# Minibinder design against a Chloracidobacterium Roadblock/LAMTOR2 domain protein

A histidine sits among leucines on one helix of the target, a Roadblock/LAMTOR2 domain-containing protein from Chloracidobacterium. The 78-residue starting minibinder laid its first helix against this helix and paired its first strand with a neighbouring target strand.

Target sequence: MTFLELLEGILARVEGSVGIAIMGLDGLAIEQAQVPSKMELGERVALIATSHATLLRNTMRMSSDTGVGALSELTLMSDEFLLVVRLIGREYFIILALSPGGNLGRARFELRKAHLLLEREFV

Starting binder: MTPEEFVKEVARQLKAAFPKARYIELGLEPGKASKSKPFQEPLVVPTPEGPLYLYPDGNFLYIPFDKETFEEVKREHQ

Predicted structure:
């Protein structure tokens, strides 16, 4: 299974999905996919992921240093979109964007599943 | 940095990055340092941009950015 096949499968199974990427915390995209009818929102996912990788890395570091726990996932809800982020090891993450009203529960489940598959690839 | 200072700073940075966000959840995996929860009840934390609402629940930290959303999260997680 290629990374692209994995990401496209998630988009198909998660209602309301817009775009998805596997990213390094250095801001580099490893793979990405988007729903064809949602191109403008899909491009926003890539920009958001690239622009905020440092924020995510810093959040991860602060949570570990303060003893509150190791950051494993993040969900952001706004009026324009939902973001679901799952950390993969120490250096990567997967980010999925949904339209408002998208299926957050399914999204979290799918990203947790993808994490287990991808963790072996990035060790 | 204290756990409270961590939450304030993360919430501030995330709100600045996503100014139309209503709500953020952080999933935190337990370790030795996380065996005792830093927060035992919902908190309201004043900031220059307005009050920041915090609701700890299990391995998650919920950060609603307004009172209406905070009350919704609180009801859903009783």
């Amino acid at each position: 299974m290629t990374f692209l096949e994995l990401l496209e499968g998630i988009l198909a199974r998660v209602e309301g999905s817009v775009g998805i990427a596997i990213m390094g915390l250095d801001g580099l995209a490893i793979e990405q996919a988007q729903v064809p009818s949602k191109m403008e929102l899909g491009e926003r996912v890539a920009l958001i992921a690239t622009s905020h990788a440092t924020l995510l890395r810093n959040t991860m570091r602060m949570s570990s240093d303060t003893g509150v726990g190791a950051l494993s996932e993040l969900t952001l809800m706004s009026d324009e979109f939902l973001l679901v982020v799952r950390l993969i090891g120490r250096e990567y993450f997967i980010i999925l964007a949904l339209s408002p009203g998208g299926n957050l529960g399914r999204a979290r489940f799918e990203l947790r599943k993808a994490h287990l598959l991808l963790e072996r690839e990035f060790v | 940095m204290t756990p409270e200072e961590f939450v304030k700073e993360v919430a501030r940075q995330l709100k600045a990055a996503f100014p139309k966000a209503r709500y953020i959840e952080l999933g935190l995996e337990p370790g030795k340092a996380s065996k005792s929860k830093p927060f035992q009840e919902p908190l309201v934390v004043p900031t220059p941009e307005g009050p920041l609402y915090l609701y700890p629940d299990g391995n998650f930290l919920y950060i609603p950015f307004d009172k209406e959303t905070f009350e919704e999260v609180k009801r859903e997680h009783q």

All structures and binding outcomes here were computational predictions, and none was measured. Each round applied one or more replacements to the parent, meaning the best binder so far.

## The outer end of the interface

Round 1 made L28M in the binder's first strand, where leucine rested on target G69 and L71. With the parent as the baseline, L28M kept predicted affinity about level, and it was not adopted. Methionine also reached target V68 and A70, while binder E29 stopped packing against target S72, so gain and loss may have cancelled.

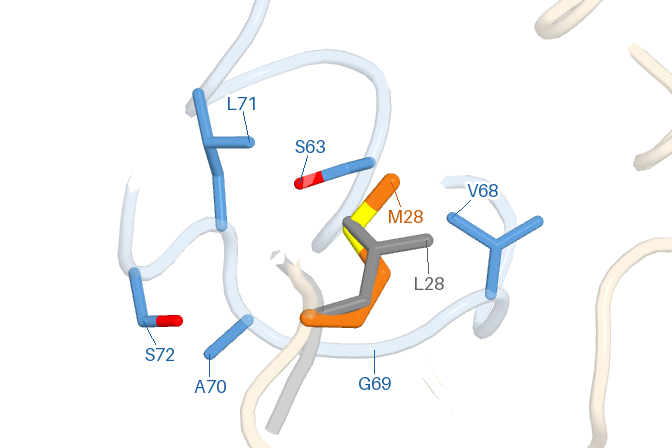
L28M beside target V68, G69, A70 and L71, with the old side chain gray, the new one orange and target residues blue. Dashes in these pictures mark polar contacts in a single prediction; the text follows the consensus of the predictions, so the two can differ.

Round 2 made M1L at the binder's N-terminus, which lay against target M62 and T66. The M1L variant showed essentially unchanged binding in the prediction, and the parent stayed. Leucine found no stable contact, and binder E9 and K20 lost their contacts with target M62 and E80, respectively. These interactions probably contributed little.

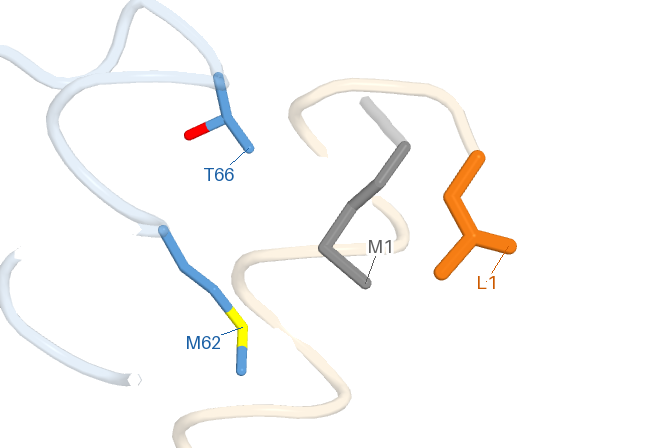
M1L with target M62 and T66.

## The core between helix and strand

Round 3 made L26S in the first strand, where leucine nestled against target L71 and L74. Predicted binding suffered greatly, and L26 was retained. The variant could not be placed reliably on the target. A small, polar serine probably could not cover the two hydrophobic side chains as leucine had.

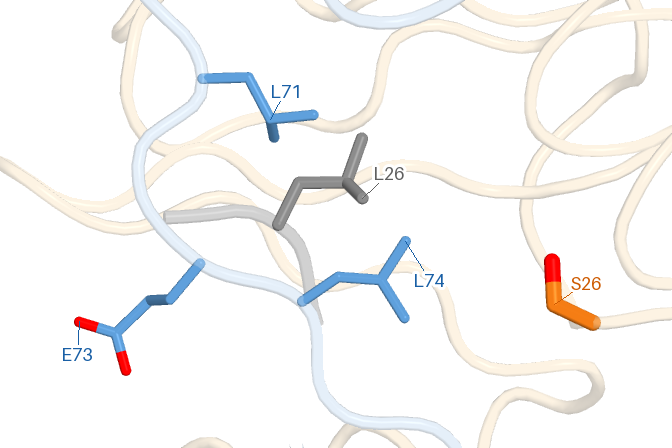
L26S overlaid on the parent's pose, with target L71, E73 and L74.

Round 4 combined F6H/F60L. Binder F6, in the first helix, touched target M62, S63, T66 and V68, while F60, in the fourth strand, only grazed target E73 and R112. The modelled complex was likely far looser than with the parent, and both replacements were dropped.

Binder H6 kept only target M62 and T66, and L60 had no lasting contact. Binder M1 and P3 also came away from the target, although V10 and E29 gained packing. A polar ring may have suited the largely hydrophobic patch poorly, but neither replacement was tested alone.

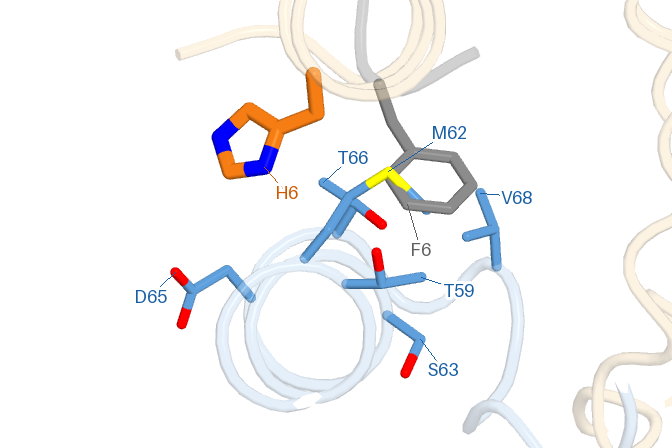
F6H with target M62, S63, T66 and V68.

Round 5 made I24K in the first strand, where isoleucine leaned on target L76. I24K left the binder's predicted hold far looser than the parent's and was discarded. No dependable bound arrangement emerged. Burying a charge against leucine was probably costly, as was losing a β-branched residue well suited to strands.

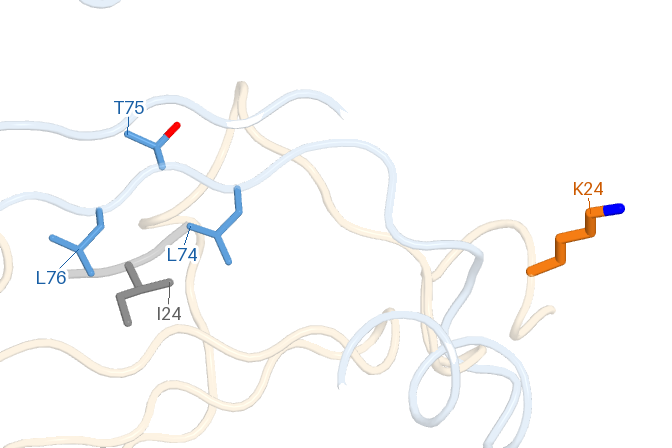
I24K overlaid on the parent's pose, with target L74, T75 and L76.

## The connecting loop and the strand backbone

Round 6 made F18Y in the loop after the binder's first helix, where phenylalanine filled a pocket of target I48, H52, L76 and L83. With F18Y, the modelled complex seemed more loosely bound, so the parent stood. Tyrosine kept target H52 and L76 and touched L55, but lost I48 and L83. Its hydroxyl may have pushed the ring out of position.

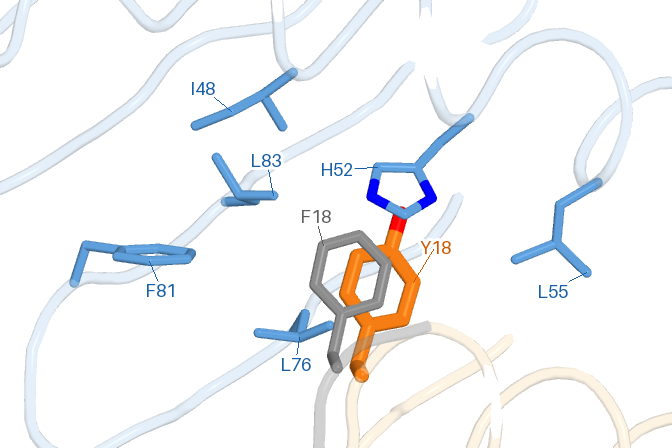
F18Y with target I48, H52, L55, L76 and L83.

Round 7 made A21F in the same loop, where alanine touched target L76. Relative to the parent, A21F sharply lowered predicted affinity and was rejected. Phenylalanine spread across target L76, M77, S78, F81 and L83, while binder K20 lost its salt bridge to target E80. The contacts did not explain the drop, since round 2 lost that bridge harmlessly. The bulky ring may have strained the loop.

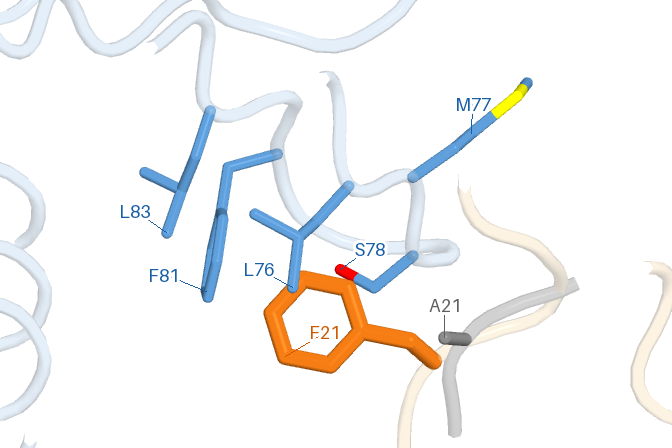
A21F with target L76, M77, S78, F81 and L83.

Round 8 made F18M, removing the ring from between target I48, H52, L76 and L83. The F18M variant showed poorer predicted binding and was set aside. Methionine touched only target H52 and L76. Like tyrosine, it gave up I48 and L83, probably leaving the pocket underfilled.

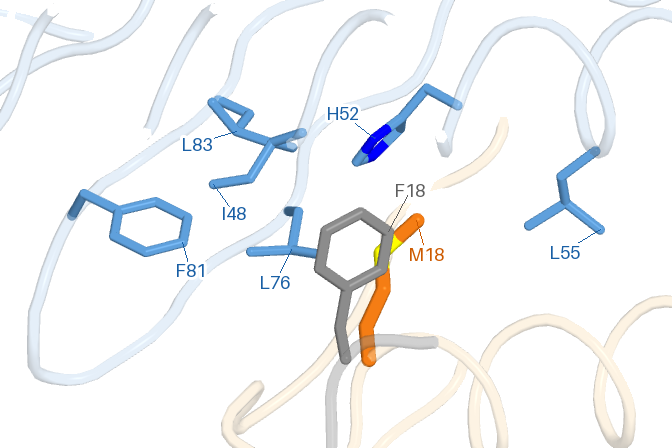
F18M with target I48, H52, L76 and L83.

Round 9 made G27P in the first strand, where the glycine backbone hydrogen-bonded to target S72 and E73. Computed binding suffered, and glycine stayed. Proline touched target E73 but made none of those bonds. Binder M1, P3 and L28 also lost packing, while R22 picked up target D79. Proline lacks an amide hydrogen and restricts the backbone, which likely disrupted strand pairing.

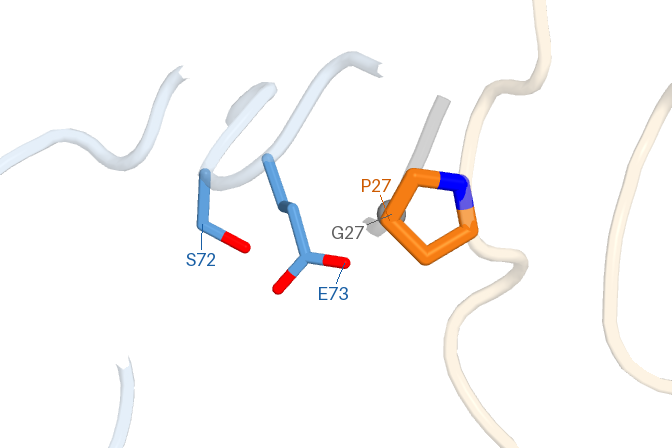
G27P with target S72 and E73.

Round 10 made F18I, again in the pocket lined by target I48, H52, L76 and L83. The predicted complex was likely about as tight as with the parent, which was retained. Isoleucine held target H52 and L76 and reached F81. That contact, absent with tyrosine and methionine, may have offset the loss of I48 and L83.

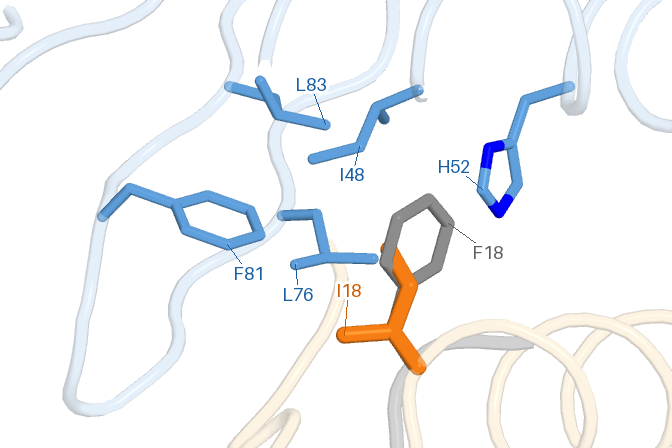
F18I with target I48, H52, L76, F81 and L83.

Round 11 made F18H, exchanging the same pocket-filling ring for a smaller, polar one. F18H left the binder's predicted hold tighter, and this variant became the parent. Histidine sat against target I48, H52, L76 and F81 and formed a hydrogen bond with H52. It probably gained by combining packing with a polar bond that no other residue tried here made.

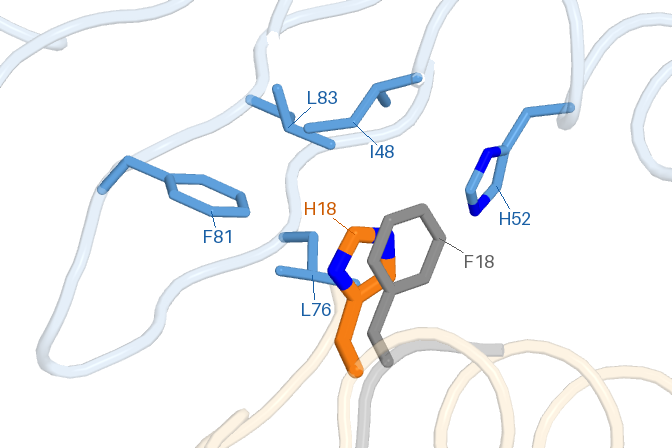
F18H with target I48, H52, L76, F81 and L83.

## The two faces of the paired strands

Round 12 made E25V in the first strand, where glutamate paired through its backbone with target T75 and formed a salt bridge with target R108. With E25V, the modelled complex seemed more tightly bound, and the replacement joined F18H in the parent. Valine gave up the bridge, kept the backbone bond and added packing against T75. Its preference for strand geometry, together with that packing, may have outweighed the charge pair.

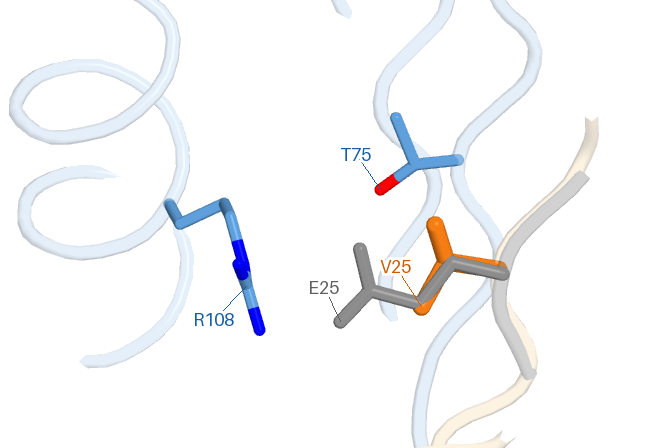
E25V with target T75 and R108.

Round 13 combined L14Y/P64I. Binder L14, in the first helix, touched target L55 and L74, whereas P64, in the fourth strand, had no consistent target contact. Against the parent, the pair raised predicted affinity, and both were carried forward.

Tyrosine kept leucine's contacts and extended to target H52 and L76. Binder I24 shifted from target L76 to L74, binder Q13 gained a hydrogen bond to target N58, and binder P3 reached target T66. Fuller packing of the core was a plausible cause. Binder I64 still had no steady partner but could have helped the fold, so the credit could not be assigned.

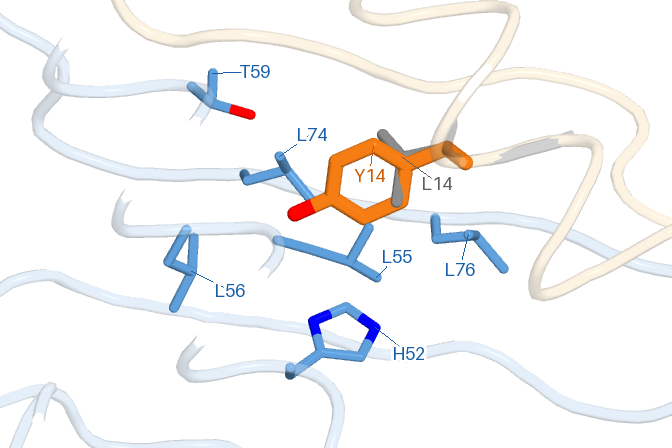
L14Y with target H52, L55, L74 and L76.

Round 14 made G27E at the glycine whose backbone paired with target S72 and E73. The G27E variant showed practically unchanged predicted binding and was not kept. Unlike proline, glutamate preserved the backbone bonds. It added a hydrogen bond to target S72 and salt bridges to R86 and R112, but pressed against the negatively charged target E73. Repulsion and lost packing, including binder Y14 on target L76, may have balanced the gains.

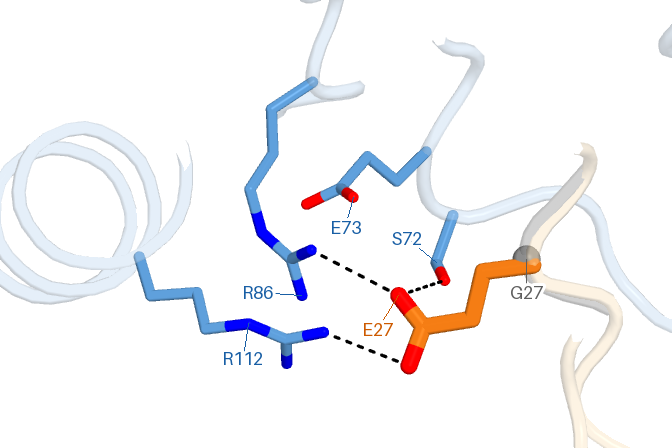
G27E with target S72, E73, R86 and R112.

## Beyond the contact surface

Round 15 made E72K in the binder's second helix, where glutamate had no regular contact with the target. Predicted binding was largely unaffected, and the parent remained. Lysine found no partner either, presumably being too distant. A new salt bridge between binder R22 and target D79 brought no evident benefit.

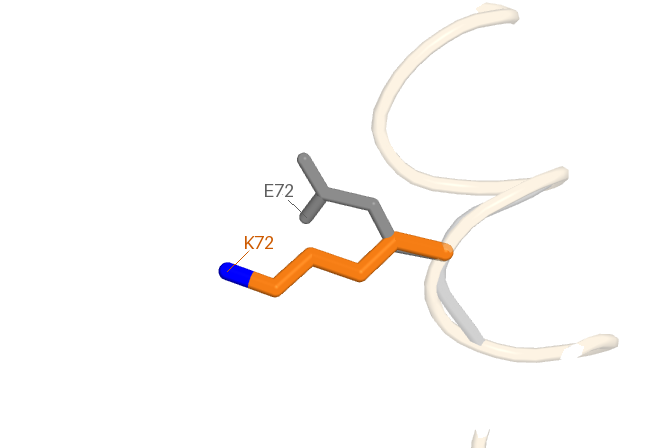
E72K, with no target residue near enough to draw.

Round 16 made D57E in the binder's third strand, another position without a persistent target contact. The computed complex was likely no tighter or looser than with the parent, and D57 stayed. Glutamate also failed to engage the target, so the extra length at the same charge probably changed little.

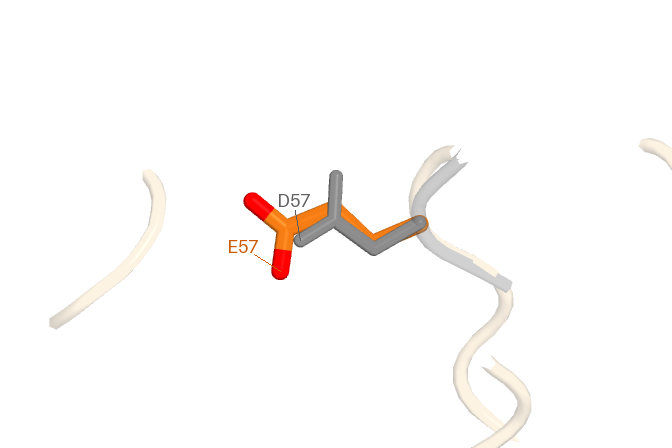
D57E, with no target residue near enough to draw.

## The whole interface

The best design came from round 13 and carried L14Y/F18H/E25V/P64I. It was predicted to bind far better than the starting binder, and its interface was modelled with confidence.

Final binder: MTPEEFVKEVARQYKAAHPKARYIVLGLEPGKASKSKPFQEPLVVPTPEGPLYLYPDGNFLYIIFDKETFEEVKREHQ

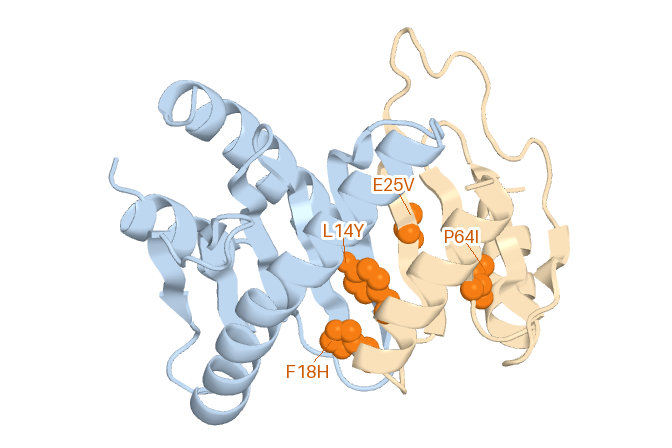
The final complex, with the target pale blue, the binder pale orange and the side chains of L14Y/F18H/E25V/P64I as orange spheres.

The predictions favored a binder strand, from R22 to E29, paired by backbone bonds with target A70 to M77. Binder I24 and L26 supplied hydrophobic side chains for target L71 and L74, and valine at position 25 suited target T75. In the binder's first helix, the preferred design had F6 on the patch around target M62 and V68, and Y14 reaching target H52, L55, L74 and L76, though both positions were changed only in paired replacements. The binder loop did best with a small alanine at 21 and a histidine at 18 that could both pack and hydrogen-bond to target H52.

At these binder positions, the predictions argued against lysine at 24, serine at 26, proline at 27, a bulky ring at 21, tyrosine or methionine at 18, and the F6H/F60L pair. Extra contacts or salt bridges alone did not ensure better predicted binding.